# A helical minibinder against the citrate lyase gamma chain

The site considered here, on the citrate lyase gamma chain of Gammaproteobacteria, poses a problem of mixed chemistry. Small aliphatic and large aromatic side chains share its surface with arginines and an acidic loop. A binder must cover nonpolar surface closely while compensating any charge that it withdraws from water.

The target sequence is: MKICESAVAGTLESSDLFVEVEPSETFSLWVSSSATQFRDAIEQHVRRELDKLNVTDGQWRVTDSGALDCIITARLQAAALRGANQQALPWEKFV

The starting minibinder, of 90 residues, is: SERARRERARQELQEFYLLIANVAKKYAGKSEKEAAKLVKQLAKLGKKFLKAPDPSKAERKIRKLFKKNGVSKEIAKEAVKLLRKAKALQ

All structures and effects on binding described here are inferred by computation, not observed in experiments. Each round mutates the working design, the best binder so far, and is judged against it.

At the outset, binder helix 1 provides most of the interface. Its Glu15 pairs with target Arg75 and Arg82, Leu18 lies against target Gln77, Ala78 and Phe94, and Tyr17 meets target Trp91. Val39 in helix 2 touches target Trp91 and Val95, while Ile75 in helix 4 rests on target Leu68 and Cys70.

## Around the target's arginine-bearing helix

Round 1 changes asparagine 69 to histidine and leucine 82 to isoleucine, for a predicted gain, and both mutations are kept. Binder position 69, in helix 3, has no lasting target contact in either form, and position 82, in helix 4, only grazes target Arg75. Elsewhere, binder Glu15, Leu19 and Ala21 gain packing against target Arg75, Ile71 and Phe94, respectively. Binder Glu78 loses both an unfavorable approach to target Asp16 and a salt bridge to target Arg75. Any benefit appears indirect.

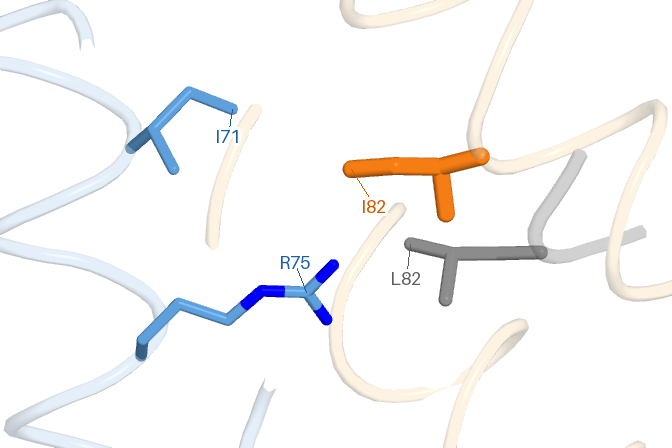
Leucine 82 to isoleucine, with the old side chain in gray, the new in orange, and target Ile71 and Arg75 in blue. Only one of the repeated predictions is pictured each time, with dashes for its possible hydrogen bonds; the discussion ignores those that don't recur across predictions.

In round 2, glutamine 11 to arginine and lysine 25 to leucine give a large predicted loss. In the working design, these helix 1 residues meet target Arg82 and Val95, respectively, the former through packing and a backbone hydrogen bond. The variant cannot be placed reliably. Repulsion between the new arginine and target Arg82 is plausible, although the leucine may also contribute.

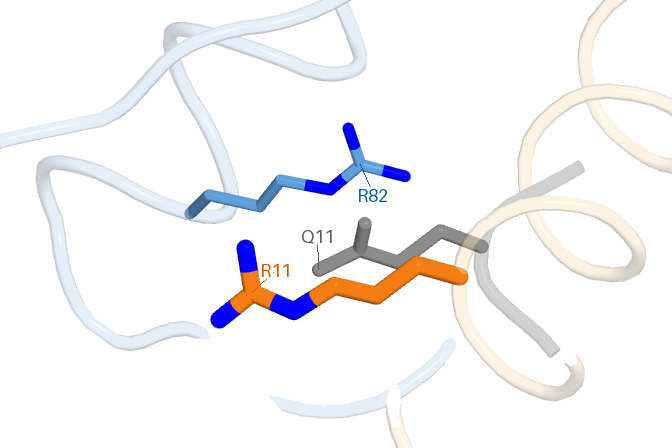
Glutamine 11 to arginine, beside target Arg82.

Round 3 combines glutamate 12 to arginine with leucine 18 to serine, and ranks far lower. Binder Glu12 only brushes target Arg75, but Leu18 nestles among target Gln77, Ala78, Leu89, Trp91 and Phe94. No dependable complex emerges. Serine probably leaves this largely nonpolar surface uncovered, while arginine brings positive charge toward target Arg75.

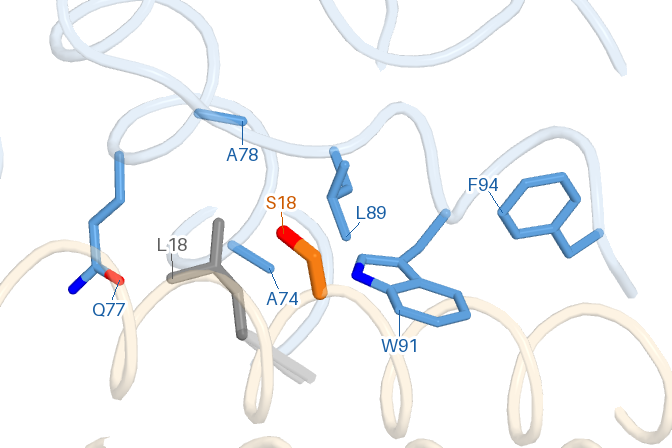
Leucine 18 to serine, among target Ala74, Gln77, Ala78, Leu89, Trp91 and Phe94.

Leucine 19 to phenylalanine and isoleucine 82 to valine, in round 4, are predicted to be strongly deleterious. Binder Leu19 lies against target Cys70 and Ile71, whereas Ile82 hardly reaches the target. The variant's placement is uncertain, but an aromatic ring may be too bulky at position 19.

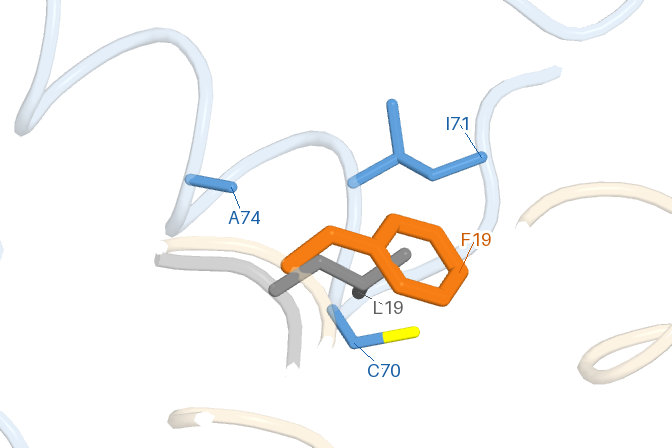
Leucine 19 to phenylalanine, near target Cys70, Ile71 and Ala74.

Round 5 introduces glutamate 12 to aspartate and lysine 85 to isoleucine, making the design much less likely to bind, by the model. Lys85, in binder helix 4, forms salt bridges with target Glu13 and Asp16, despite lying near target Arg75. Isoleucine cannot pair with these acids, which may explain why no convincing complex is found. The shorter acid at position 12 is not tested separately.

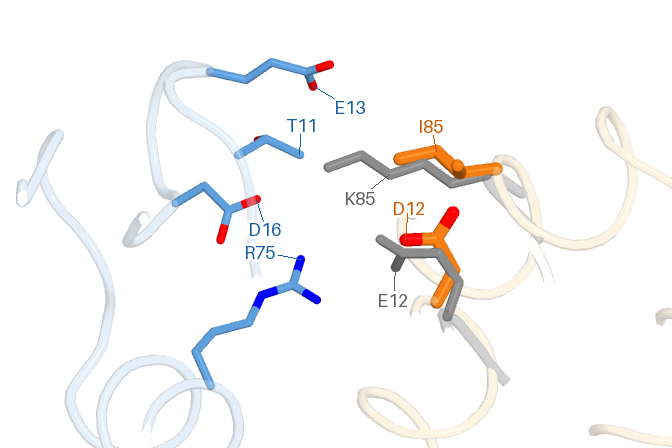
Lysine 85 to isoleucine and glutamate 12 to aspartate, overlaid on the earlier design's pose with target Thr11, Glu13, Asp16 and Arg75.

With glutamine 11 to phenylalanine and alanine 35 to glutamate, round 6 ranks lower. Binder Phe11 retains the packing and backbone hydrogen bond with target Arg82, while position 35, in helix 2, loses its faint contact with target Val95. The binder shifts, and despite some new contacts, its Leu18 leaves target Leu89 and Trp91 and its Leu19 leaves target Ile71. The cost may lie in this rearrangement.

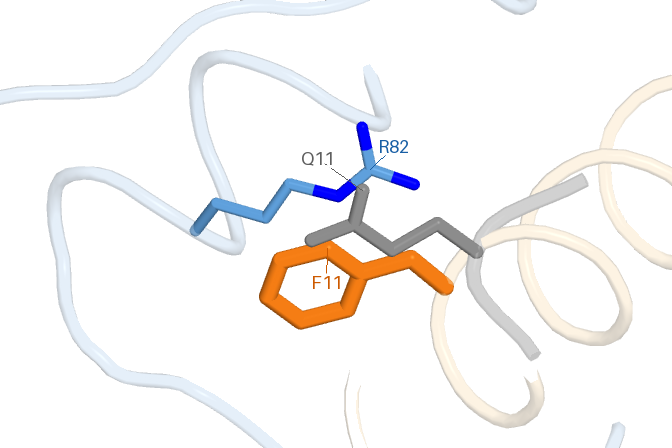
Glutamine 11 to phenylalanine, beside target Arg82.

## The nonpolar surface from target Ile71 to Val95 and its edges

Round 7 changes leucine 19 to valine and valine 39 to alanine, giving a large predicted gain, and both join the working design. Binder residue 19 keeps target Ile71 and exchanges target Cys70 for Ala74, while Ala39 still touches target Trp91 and Val95. Binder Ile20 and Ala21 now reach Trp91, and Leu18 trades target Leu89 and Trp91 for Ala74. The smaller side chains seem to let the helices seat better, though neither mutation can be credited alone.

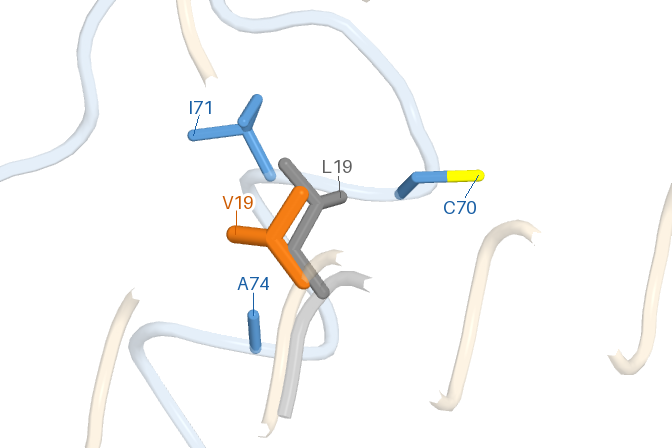
Leucine 19 to valine, near target Cys70, Ile71 and Ala74.

In round 8, tyrosine 17 to methionine and valine 19 to leucine produce a large predicted loss. The binder gives up an aromatic ring against target Trp91 and regains bulk beside target Ile71 and Ala74, and its position becomes uncertain. Earlier designs dock with Leu19, so the missing tyrosine may well contribute.

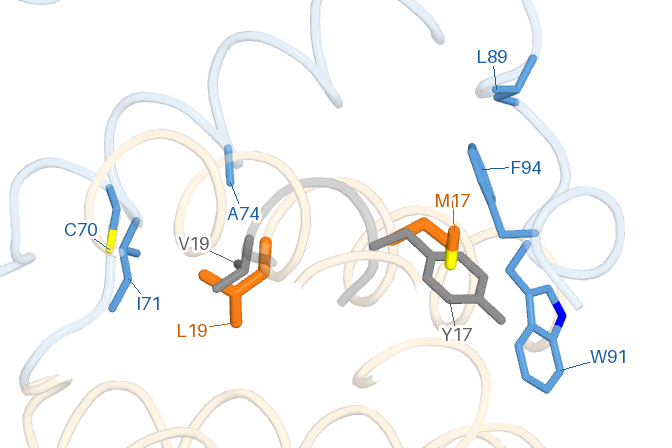
Valine 19 to leucine and tyrosine 17 to methionine, with target Cys70, Ile71, Ala74, Leu89, Trp91 and Phe94.

Round 9 applies glutamine 11 to arginine and lysine 25 to leucine to the current working design, and the pair again ranks far lower. The original residues still meet target Arg82 and Val95, and the variant again lacks a reliable placement. The repacking of round 7 evidently does not make this pair tolerable.

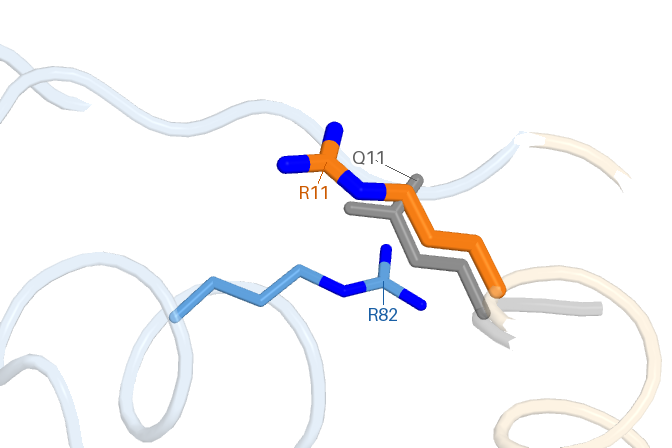
Glutamine 11 to arginine, shown with target Arg82.

Alanine 21 to methionine and asparagine 22 to leucine, in round 10, are predicted to be strongly deleterious. Binder residue 21 keeps target Trp91 and Phe94 but loses Val95. Binder residue 22 keeps target Thr73 and adds Ala74, but leucine cannot reproduce asparagine's hydrogen bond to target Gln77. The binder shifts and sheds packing at its Glu15, Leu18 and Val19, suggesting that added bulk displaces helix 1.

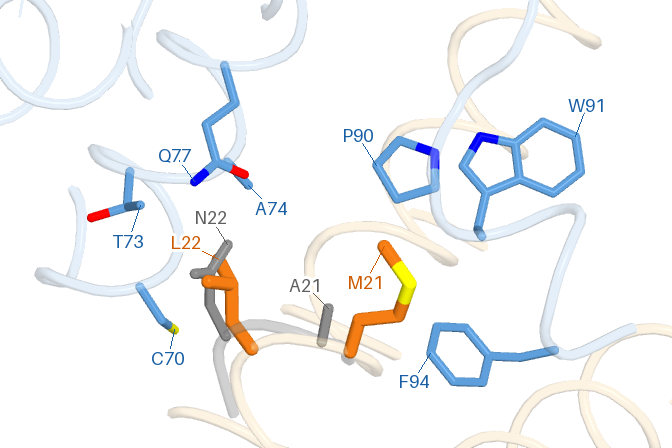
Asparagine 22 to leucine and alanine 21 to methionine, with target residues including Thr73, Ala74, Gln77, Trp91 and Phe94.

Round 11 pairs glutamine 11 to phenylalanine with leucine 18 to arginine, and the variant is far less likely to bind, by the model. Binder Leu18 had covered target Ala74, Gln77, Ala78 and Phe94, where a charge would be costly to bury. No trustworthy arrangement is found. Since Phe11 still permits docking in round 6, the arginine is the likelier cause.

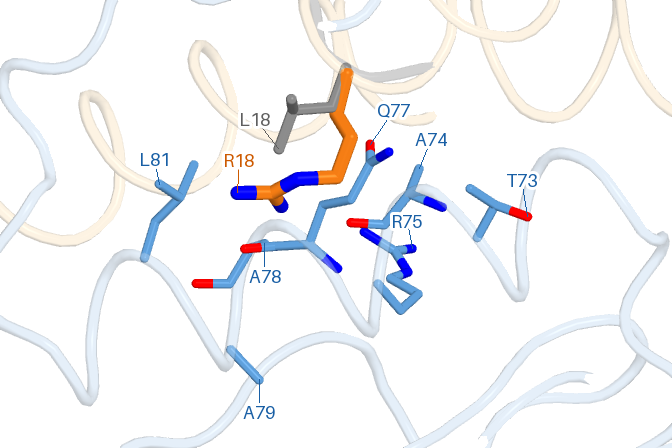
Leucine 18 to arginine, overlaid on the earlier design's pose with target residues including Ala74, Arg75, Gln77 and Ala78.

In round 12, alanine 21 to tryptophan and isoleucine 75 to phenylalanine bring a large predicted loss. Binder Trp21 keeps target Phe94 and reaches Pro90, but abandons Trp91 and Val95. Binder residue 75 moves from target Leu68 to Cys70. The binder's Ile20 and Ala39 also lose target Trp91, as though the large ring disrupts the packing around it.

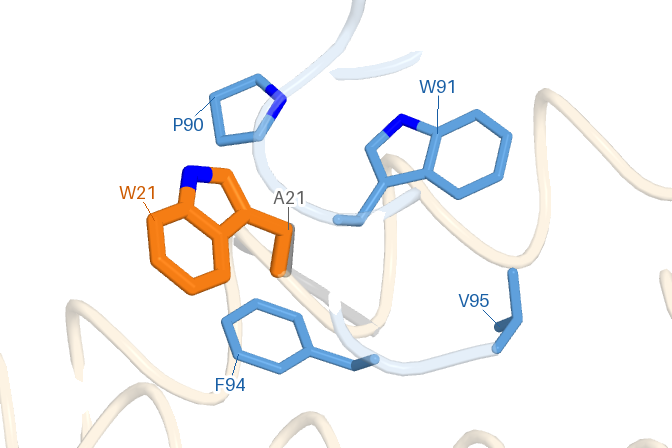
Alanine 21 to tryptophan, with target Pro90, Trp91, Phe94 and Val95.

Round 13, glutamine 14 to aspartate with alanine 39 to tryptophan, ranks far lower. In binder helix 1, residue 14 exchanges a hydrogen bond to target Arg82 for contact with target Leu89, perhaps because aspartate is too short to reach the arginine. Binder Trp39 retains target Trp91 and Val95, but Val19, Ile20 and Ala21 lose target Ile71, Trp91 and Phe94, respectively. A large residue may thus preserve its own contacts at the expense of others.

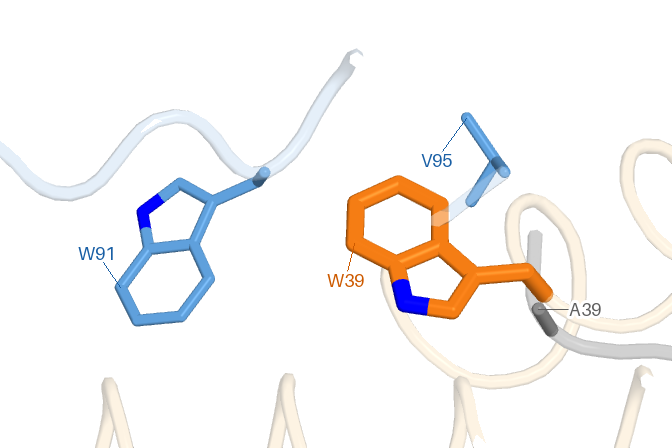
Alanine 39 to tryptophan, beside target Trp91 and Val95.

For round 14, alanine 21 to proline and asparagine 22 to threonine are predicted to be highly deleterious. The variant has no well-defined bound position. Proline lacks a backbone amide hydrogen and probably distorts helix 1 where it faces target Trp91, Phe94 and Val95, while threonine may not preserve the hydrogen bond to target Gln77.

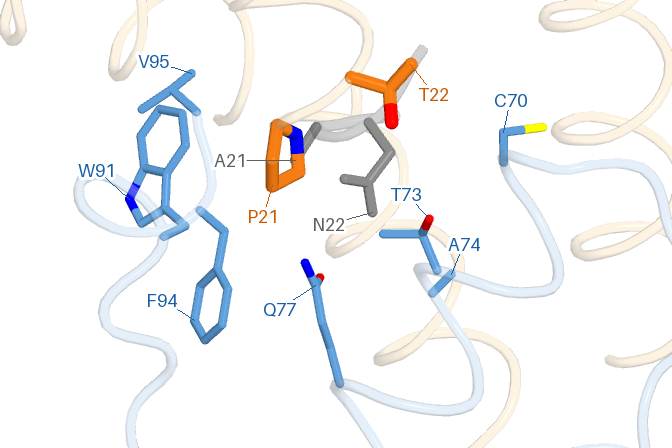
Asparagine 22 to threonine and alanine 21 to proline, with target residues including Thr73, Gln77, Trp91, Phe94 and Val95.

Round 15 changes tyrosine 17 to arginine and alanine 35 to serine, at a large predicted loss. Binder Arg17 still lies against target Trp91, but Ser35 has no persistent contact. The binder's Ile20 and Ala43 lose Trp91, and its Ala21 loses target Val95. Tyrosine's rigid ring may support this cluster better than a flexible, charged chain does.

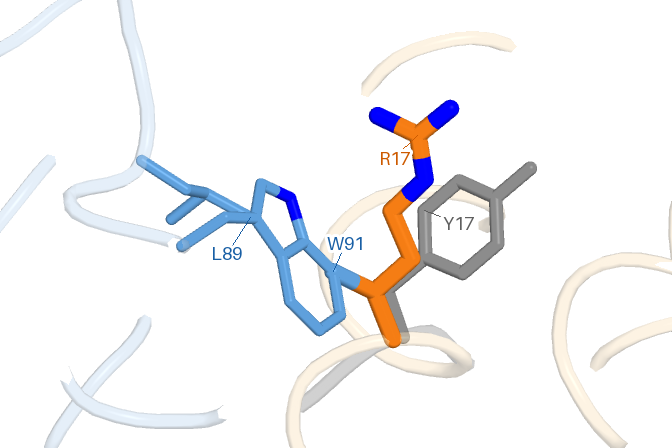
Tyrosine 17 to arginine, near target Leu89 and Trp91.

## Target Arg82 and the acidic loop

With glutamine 14 to tyrosine and alanine 21 to isoleucine, round 16 ranks far lower. Tyrosine replaces a hydrogen-bonding partner of target Arg82, and isoleucine adds branched bulk against target Trp91, Phe94 and Val95. Crowding would fit the other results at position 21, but without a reliable structure the cause remains open.

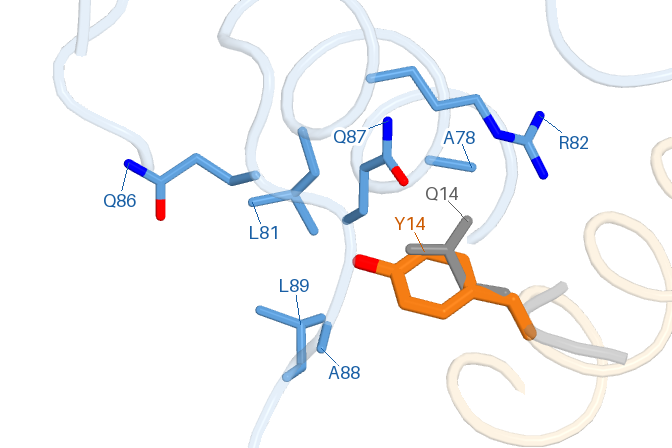
Glutamine 14 to tyrosine, with target residues including Ala78, Leu81, Arg82 and Leu89.

In round 17, glutamine 14 to glutamate and lysine 85 to arginine are predicted to be beneficial, and both are kept. Binder Glu14, with the reach of glutamine, turns the hydrogen bond to target Arg82 into a salt bridge. Where Lys85 pairs only with target Glu13 in the preceding working design, Arg85 engages both Glu13 and Asp16 and touches target Thr11, although it lies near target Arg75. Binder Glu12 gains a salt bridge to that arginine, while binder Lys81 loses its own to Glu13. Better charge matching probably underlies the joint gain.

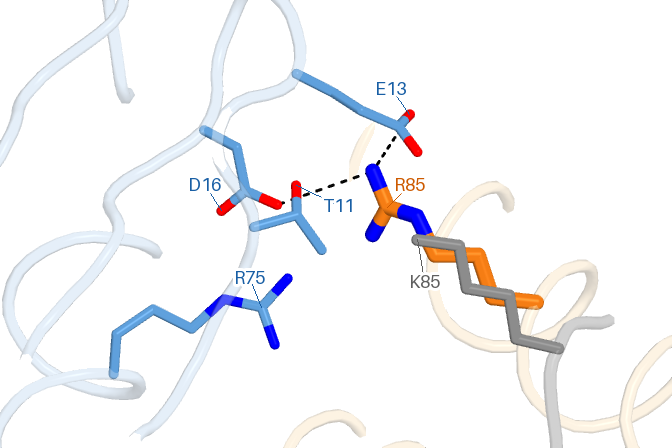
Lysine 85 to arginine, with target Thr11, Glu13, Asp16 and Arg75.

## The interface as a whole

The design from round 17 is the best overall and ranks far higher than the start, with a confidently predicted interface. It carries Glu14, Val19, Ala39, His69, Ile82 and Arg85.

Its sequence is: SERARRERARQELEEFYLVIANVAKKYAGKSEKEAAKLAKQLAKLGKKFLKAPDPSKAERKIRKLFKKHGVSKEIAKEAVKILRRAKALQ

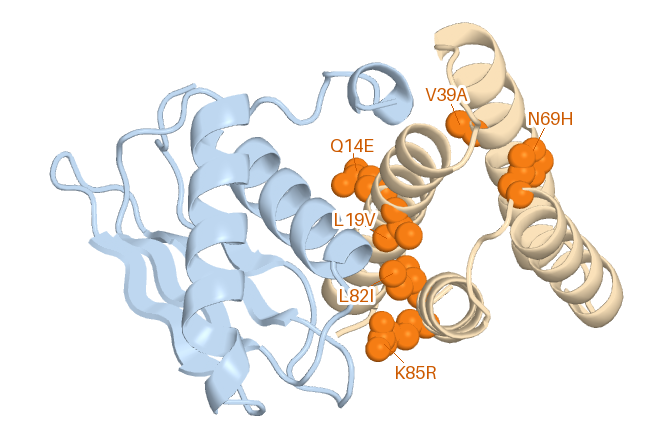
The final complex, with the target in pale blue, the binder in pale orange, and side chains that differ from the start as orange spheres.

Because every round changes two residues, preferences at single positions remain inferences. The predictions favor a close-fitting nonpolar center on binder helix 1: leucine at 18 over target Ala74, Ala78 and Phe94, a compact valine at 19 against target Ile71, and tyrosine at 17 beside target Trp91. Alanines at binder positions 21 and 39 appear to leave room for that tryptophan, and binder Asn22 supplies a hydrogen bond to target Gln77.

Around this center, the predictions favor complementary charges with sufficient reach: glutamates at binder positions 12, 14 and 15 for target Arg75 and Arg82, and a basic residue at 85, arginine in the best design, for target Glu13 and Asp16. They disfavor arginine or phenylalanine in place of binder Gln11, polar or charged residues at 18, proline at 21, and added bulk at 19, 21 or 39.